The target is a chitin-binding type-2 domain-containing protein from Caridea, the shrimps, and the sequence used here may be only one domain of it: MARFLPGGFRIDSGFSCQGRLYGYYADVVNDCRAYHVCEPIVNENGELIEMAHFTFLCGQNTLFDQEHLACNHRGVAFPCSEAETIYDATNLQLRQEQEAREWEAQIEREQDSPFSL
The binder is a 71-residue minibinder, and its starting sequence is: MWYLPRDAYKDGKYLPPANPFIADDNILIAIVPLEKLPSKERIERLLKVFERLAREKGYNPDPNGRYLFKQ

A model of the two together, with the target as the first chain:
Amino acid sequence: MARFLPGGFRIDSGFSCQGRLYGYYADVVNDCRAYHVCEPIVNENGELIEMAHFTFLCGQNTLFDQEHLACNHRGVAFPCSEAETIYDATNLQLRQEQEAREWEAQIEREQDSPFSL
Amino acid sequence: MWYLPRDAYKDGKYLPPANPFIADDNILIAIVPLEKLPSKERIERLLKVFERLAREKGYNPDPNGRYLFKQ
Repeated sequence: MARFLPGGFRIDSGFSCQGRLYGYYADVVNDCRAYHVCEPIVNENGELIEMAHFTFLCGQNTLFDQEHLACNHRGVAFPCSEAETIYDATNLQLRQEQEAREWEAQIEREQDSPFSL
Repeated sequence: MWYLPRDAYKDGKYLPPANPFIADDNILIAIVPLEKLPSKERIERLLKVFERLAREKGYNPDPNGRYLFKQ
């Protein structure tokens, strides 16, 4: 049986990080008043230690906006009822942006070489 | 059920409200679904990830160990 917290929030929303990739996921069951982060934690050899699951609450009068991966006011936020349909696309973009930043950092280190053209 | 960063602090530095869900909207708290007492090493690992996520979302630490969105 699901347990409710003050304000009608359900601790056990049924969301699971099992089978998911690193990303941010609106908690649709709680009307996007919360969001989940699934974070794979790996050791120095790249082996998975744990799939960490964090639940965060959005502030008063805000909802998690799955399009922008941030809490936003109700009038601006991406519709909560549609959030699940863009989980994969928005989190793929998030991971690609991380990879691009890492690539740019590598290029900058190489451009600091004394033999740069 | 664990709440970060509160439950990672053992020195009494953090002074949480009586009910974490009535806390100031600008204070970041993560709920972690732990069924057992985690080891010290696991707590430290999860706290490091929480702190990175908090900073990415624009939350900054204060002297009491809370993560605040604005001042």

The site on the target is built largely from β strands. Its centre is greasy and aromatic, with I41, F54, F56 and L57 exposed to the binder and L5 nearby. Two acidic residues, E39 and E50, lie beside this patch, and Y24 and Y35 add rings that also carry hydroxyl groups. Loop residues, among them I11, D12, G59 and Q60, complete the site.

The starting design meets this surface with two elements. Its second strand, residues 28 to 33, lies along the target's F54 to L57 stretch, where binder I31 pairs backbone to backbone with target T55. Its first helix places V49, F50 and L53 against the greasy patch, while R42 and R45 form salt bridges with E50, and R52 forms one with E39. Binder F21, in a loop, covers L5 and L57. All structures and binding effects described here are computed predictions; none has been measured.

The first design carries the substitution R66E, in a loop near the binder's C-terminus. It is predicted to be strongly deleterious, and the running best remains the starting design. R66 has no steady contact with the target, and the model finds no dependable placement for the variant. The substitution reverses a charge, but the contacts do not explain why that should matter so much here.

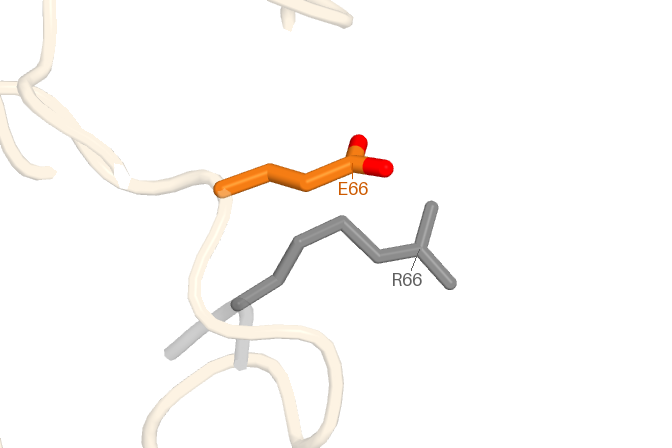
Close-up of R66E on the binder, with the old side chain in gray and the new one in orange; no residue of the target, which is blue in these views, is close enough to be drawn. Throughout, dashed lines are the polar contacts of just the one model drawn; the text counts only contacts that most of the models share.

The next design combines I27V, at the start of the second strand, with L47K, on the helix. The predicted effect is strongly negative, and neither substitution is kept. Neither original side chain holds a steady target contact, and the variant has no reliable modelled pose. A possible reason is that L47 is buried against the binder's own core, where a charged lysine would be costly, but the pair was not separated.

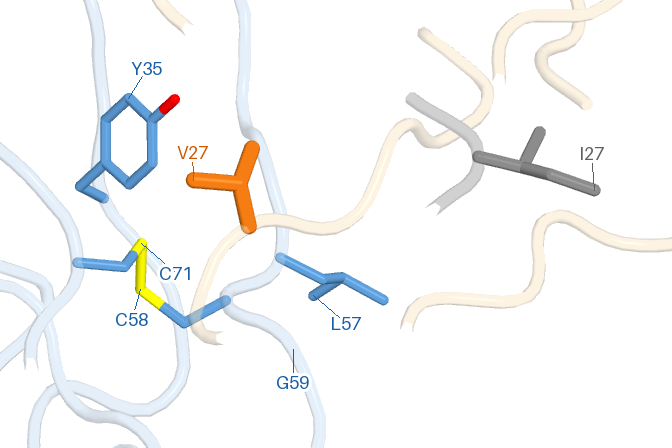
Close-up of I27V, the variant laid onto the earlier design's pose, with target residues Y35, L57, C58, G59 and C71.

P5I changes a residue in the binder's first strand. It brings a clear predicted gain and is carried forward. Neither P5 nor I5 touches the target steadily, so the benefit appears to be indirect. Nearby, binder Y3 now rests on target I11, I22 on Q60 and A23 on L57, while L4 and A30 leave F54 and F21 leaves L57. Isoleucine generally suits a strand better than proline, which may help this segment settle.

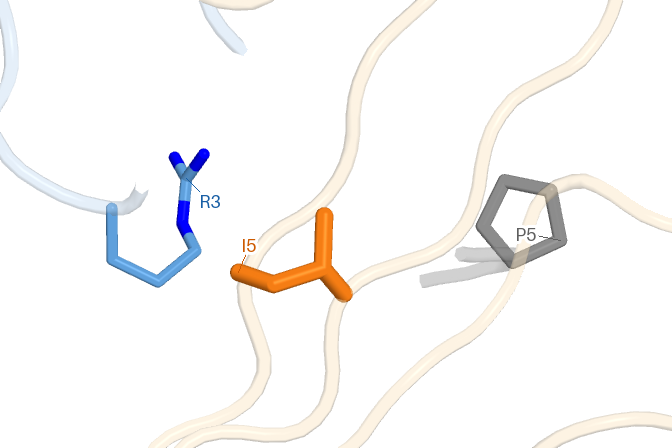
Close-up of P5I, the old binder laid onto the new pose, with target residue R3.

On that background, I29V in the second strand is joined by K70L near the C-terminus. Together they are predicted to be beneficial, again by a clear margin, and both enter the running best. V29 keeps everything I29 had: the backbone hydrogen bond with target L57 and the packing against its side chain. L70 makes only a marginal contact with target R3, where K70 made none. Replacing lysine with leucine removes a positive charge near the basic R3, a plausible help, though the gain cannot be assigned to either substitution.

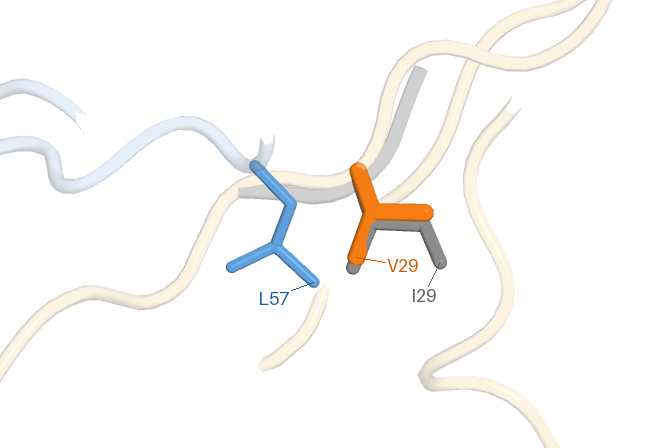
Close-up of I29V, with target residue L57.

D7L, in the first strand, comes with E35D, in the loop after the second strand. The pair is predicted to be about neutral, so the running best stands. None of the four side chains involved reaches the target. Elsewhere, binder A23 moves from L57 to Q60, D25 gains a hydrogen bond to the backbone of Q60, and K57 gains one to Y35. These small rearrangements bring no clear predicted advantage.

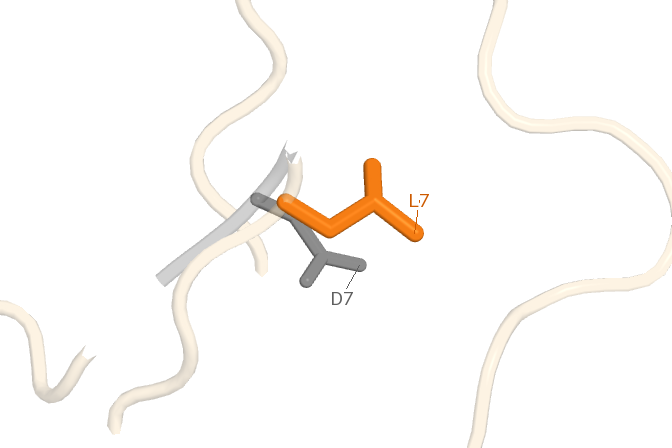
Close-up of D7L, with no target residue close enough to be drawn.

R6F places an aromatic ring in the first strand. The predicted effect is negligible, and R6 stays. The arginine has no steady partner on the target, whereas F6 lies against F54. An added contact between two aromatic residues looks favorable on paper, yet the contacts do not show what offsets it.

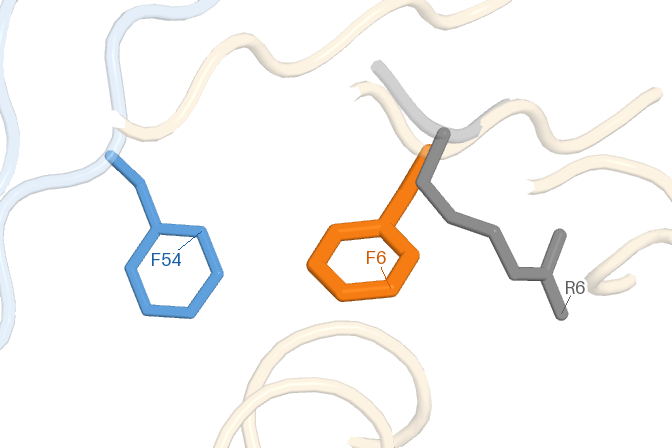
Close-up of R6F, with target residue F54.

L28V and A30D both fall in the second strand. The result is a large predicted loss, and both are discarded. In the running best, L28 and A30 each pack against target F56; with the pair in place, no trustworthy pose emerges. A charged aspartate beside an aromatic ring is a likely part of the problem, although the design does not show how much the smaller valine contributes.

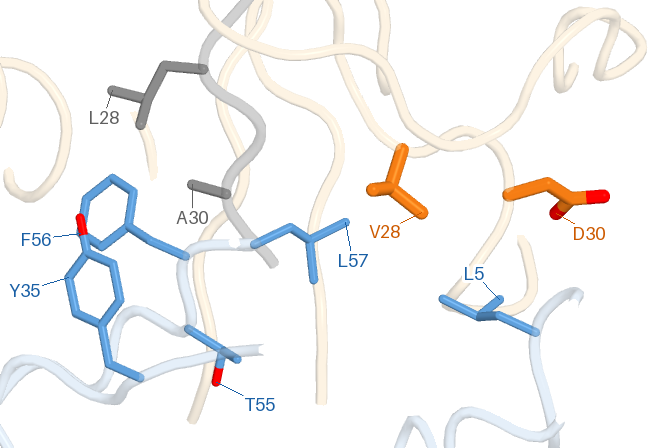
Close-up of L28V and A30D, the variant laid onto the earlier design's pose, with target residues L5, Y35, T55, F56 and L57.

Y3K, near the N-terminus, is paired with F21L, in the loop before the second strand. The design is predicted to be far worse than the running best, which is unchanged. Y3 normally sits on target I11 and F21 on L5, and the variant yields no well-defined pose. Both substitutions give up an aromatic ring at a greasy contact, and Y3K adds a charge, but their effects remain entangled.

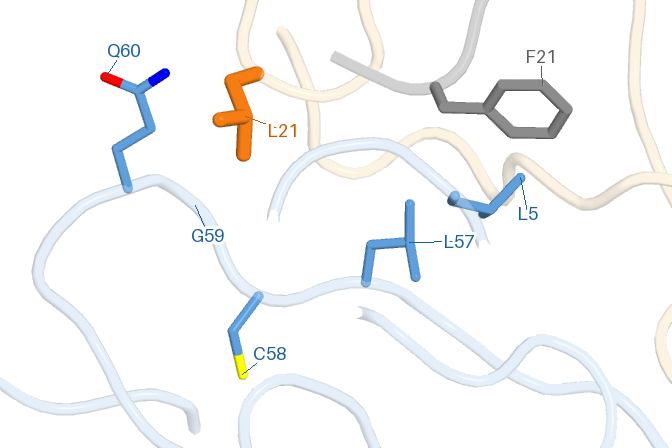
Close-up of F21L, the variant laid onto the earlier design's pose, with target residues L5, L57, C58, G59 and Q60.

Y3E tests the same N-terminal position alone. It is predicted to be strongly deleterious, so Y3 is retained. The tyrosine's packing on I11 has no confirmed replacement, because the model cannot place the variant convincingly. Glutamate is a poor match for a greasy isoleucine, and here the loss belongs to this one substitution.

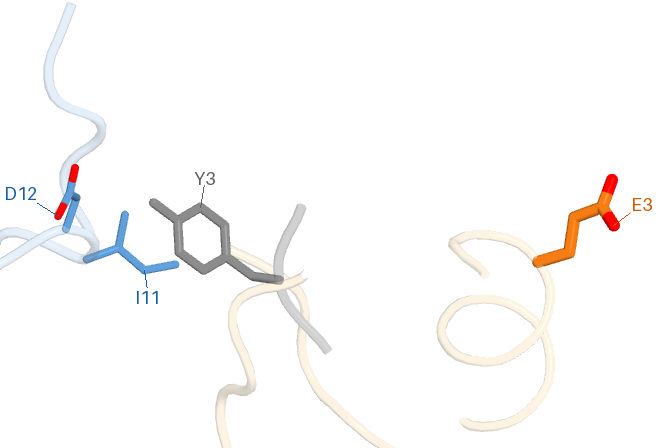
Close-up of Y3E, the variant laid onto the earlier design's pose, with target residues I11 and D12.

L28E puts an acid in the middle of the second strand. The predicted loss is large, and L28 remains. This time the variant does have a modelled pose: E28 gives up the packing on F56 and forms a hydrogen bond to Y35 instead. Binder L53 gains V37, while K57 loses its hydrogen bond to Y24. One polar contact seems not to repay the cost of a charge in greasy surroundings.

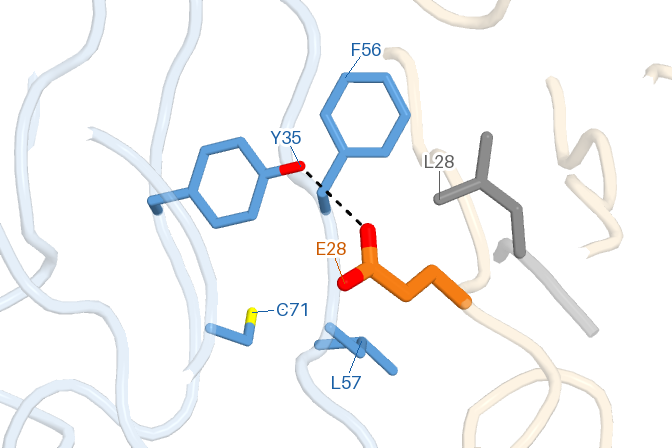
Close-up of L28E, with target residues Y35, F56, L57 and C71.

L28K places the opposite charge at that position. It too is predicted to be strongly deleterious, and the running best does not change. Leucine's packing on F56 is again at stake, and no firm pose is found for the lysine variant. Since acid and base both fare badly, the likelier objection is to charge itself rather than to its sign.

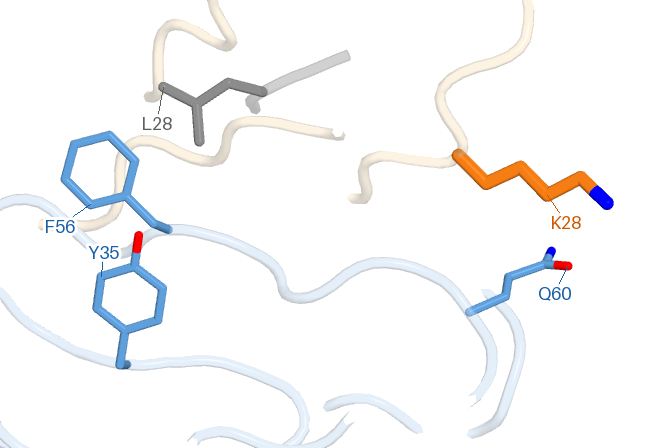
Close-up of L28K, the variant laid onto the earlier design's pose, with target residues Y35, F56 and Q60.

F21V, in the loop, is combined with R45Y, on the helix. Their joint effect is predicted to be strongly negative, and neither is kept. F21's packing on L5 gives way to a faint touch on L57. R45 had both packed on I41 and formed a salt bridge with E50; Y45 has no steady contact. The whole pose shifts, and V49 also leaves I41. Tyrosine cannot replace arginine's positive charge opposite E50, but the share of each substitution is unknown.

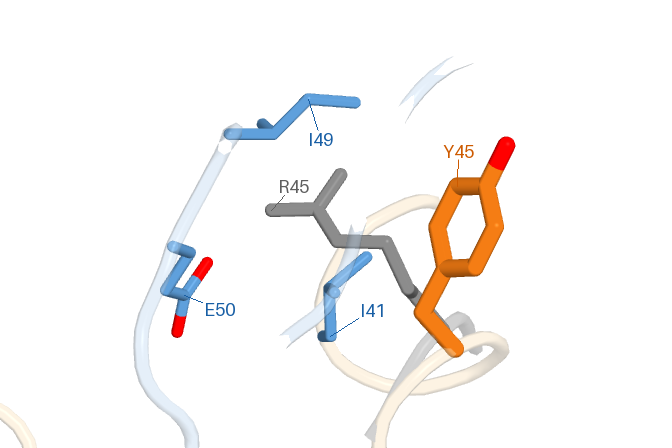
Close-up of R45Y, with target residues I41, I49 and E50.

Y3V is tried together with K57F, toward the end of the helix. A large predicted loss follows, and both original residues stay. V3 no longer reaches I11. F57 packs on Y24 and F56 but forfeits lysine's hydrogen bond to Y24 and its contact with Y35. Valine's smaller size may explain the missing contact at I11, though the overall loss cannot be divided between the two positions.

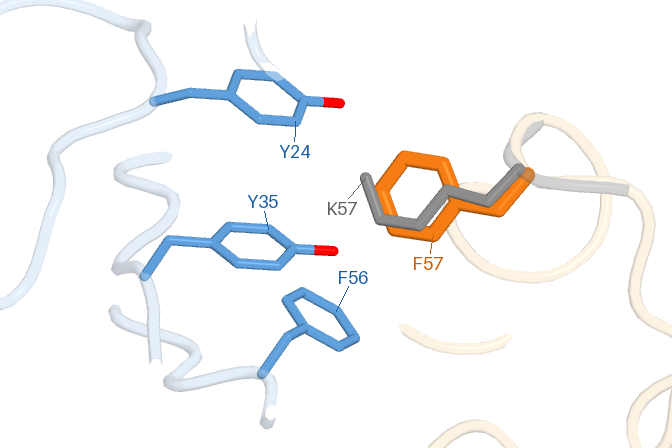
Close-up of K57F, with target residues Y24, Y35 and F56.

Y3W enlarges the N-terminal ring, while V32A trims a side chain in the second strand. The design is predicted to be much weaker than the running best, and neither substitution is adopted. W3 keeps I11 and adds D12, so lost contact at position 3 is not the explanation. A32, by contrast, gives up V32's packing on F54 and only grazes H53. The smaller alanine is a reasonable suspect, but not a proven one.

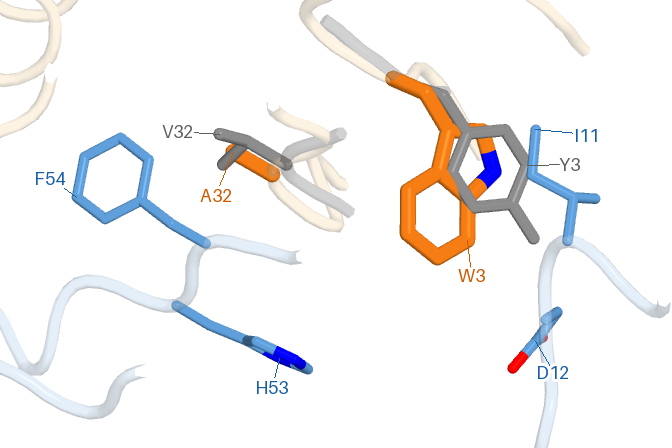
Close-up of Y3W and V32A, with target residues I11, D12, H53 and F54.

A30V, in the second strand, accompanies R42L, on the helix. The predicted effect is strongly deleterious, leaving the running best in place. A30 packs on F56 and R42 forms a salt bridge with E50; the variant has no pose firm enough to interpret. Leucine cannot form that salt bridge, which may account for some of the loss, while the part played by the bulkier valine is unresolved.

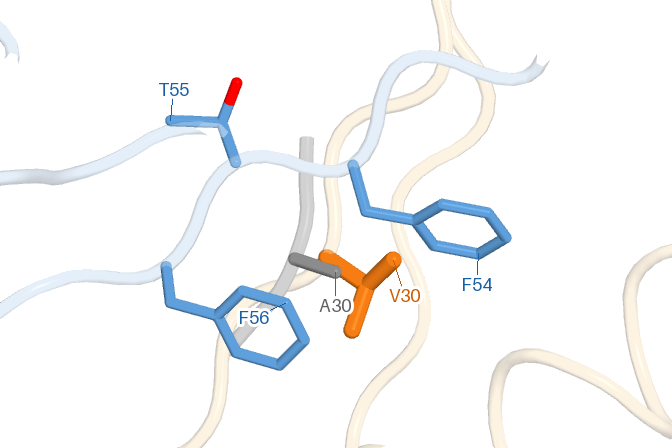
Close-up of A30V, with target residues F54, T55 and F56.

F21I and L28Y alter two greasy contacts at once. They are predicted to be strongly deleterious as a pair, and both are rejected. F21 covers L5 and L28 covers F56 in the running best, but the variant's placement is unresolved. The pair exchanges an aromatic for an aliphatic side chain at one site and does the reverse at the other, so a mismatch of shape is possible at either.

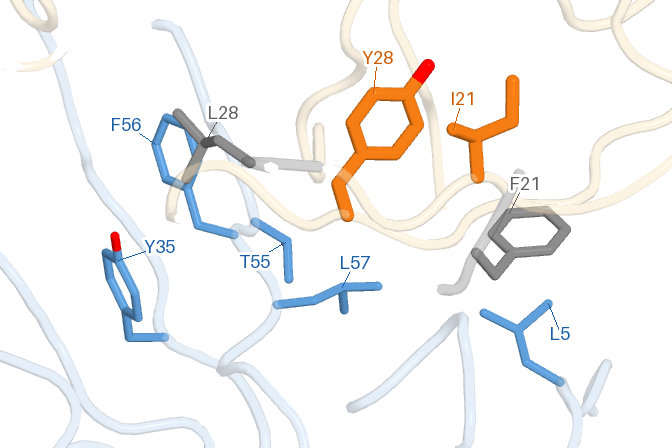
Close-up of F21I and L28Y, the variant laid onto the earlier design's pose, with target residues L5, Y35, T55, F56 and L57.

I31V shortens one side chain in the second strand. Despite its modest size, the change carries a large predicted loss, and I31 is kept. V31 preserves the backbone hydrogen bond with T55 but loses the packing on I11 and L57. K57 also rearranges, exchanging its hydrogen bond to Y24 and its packing on F56 for packing on Y24 and a hydrogen bond to the backbone of L69. The lost greasy contact, consistent with valine's smaller size, is the simplest explanation.

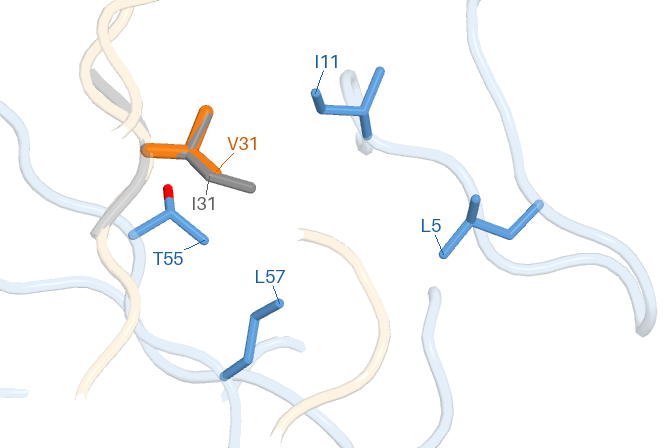
Close-up of I31V, with target residues L5, I11, T55 and L57.

The overall best design therefore carries P5I, I29V and K70L, and its predicted binding is far better than that of the starting design. Its sequence is: MWYLIRDAYKDGKYLPPANPFIADDNILVAIVPLEKLPSKERIERLLKVFERLAREKGYNPDPNGRYLFLQ

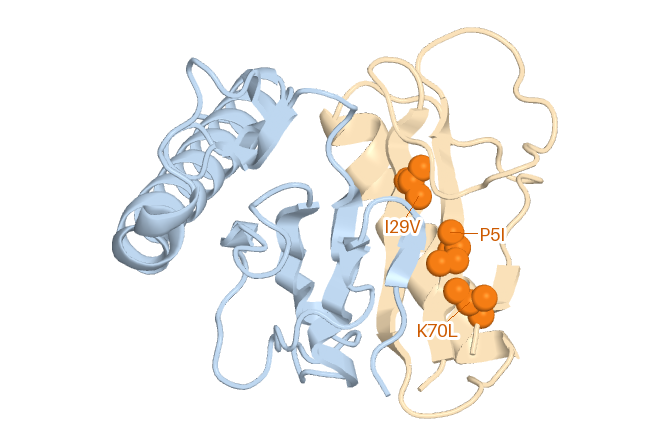
The whole final complex, with the target in pale blue, the binder in pale orange and the side chains that differ from the start shown as orange spheres.

For this target, the predictions favor a binder strand that pairs with the F54 to L57 stretch and presents snugly fitting greasy side chains. Position 28 calls for leucine: glutamate and lysine each fail alone, and valine and tyrosine fail in combination with other changes. Position 31 calls for isoleucine, since even valine is costly. Position 29 accepts valine, which keeps the contacts with L57. Alanine at 30 and valine at 32 are best left alone, though neither was tested in isolation.

At the edge of the site, tyrosine at position 3 is favored against I11. Glutamate is clearly unfavorable there, while lysine, valine and tryptophan appear only in losing pairs. Phenylalanine at 21 is likewise the safer choice near L5, with the same reservation about its leucine, valine and isoleucine replacements.

On the helix, the model uses arginines at 42, 45 and 52 to answer the acids E50 and E39, and V49, F50 and L53 to cover the greasy patch. Losing R42 or R45 coincides with large predicted losses, but always beside a second substitution; the other four positions were not varied. Lysine at 57 offers both packing and a hydrogen bond, and its replacement was also tested only in a pair.

Residues away from the contacts matter as well. P5I helps without touching the target, whereas R66E is harmful for reasons the contacts do not reveal. Positions 6, 7 and 35 tolerate the changes tried. Above all, the predictions advise against placing charge in the greasy centre, trimming side chains that already fit, or judging a substitution only by the contacts it adds.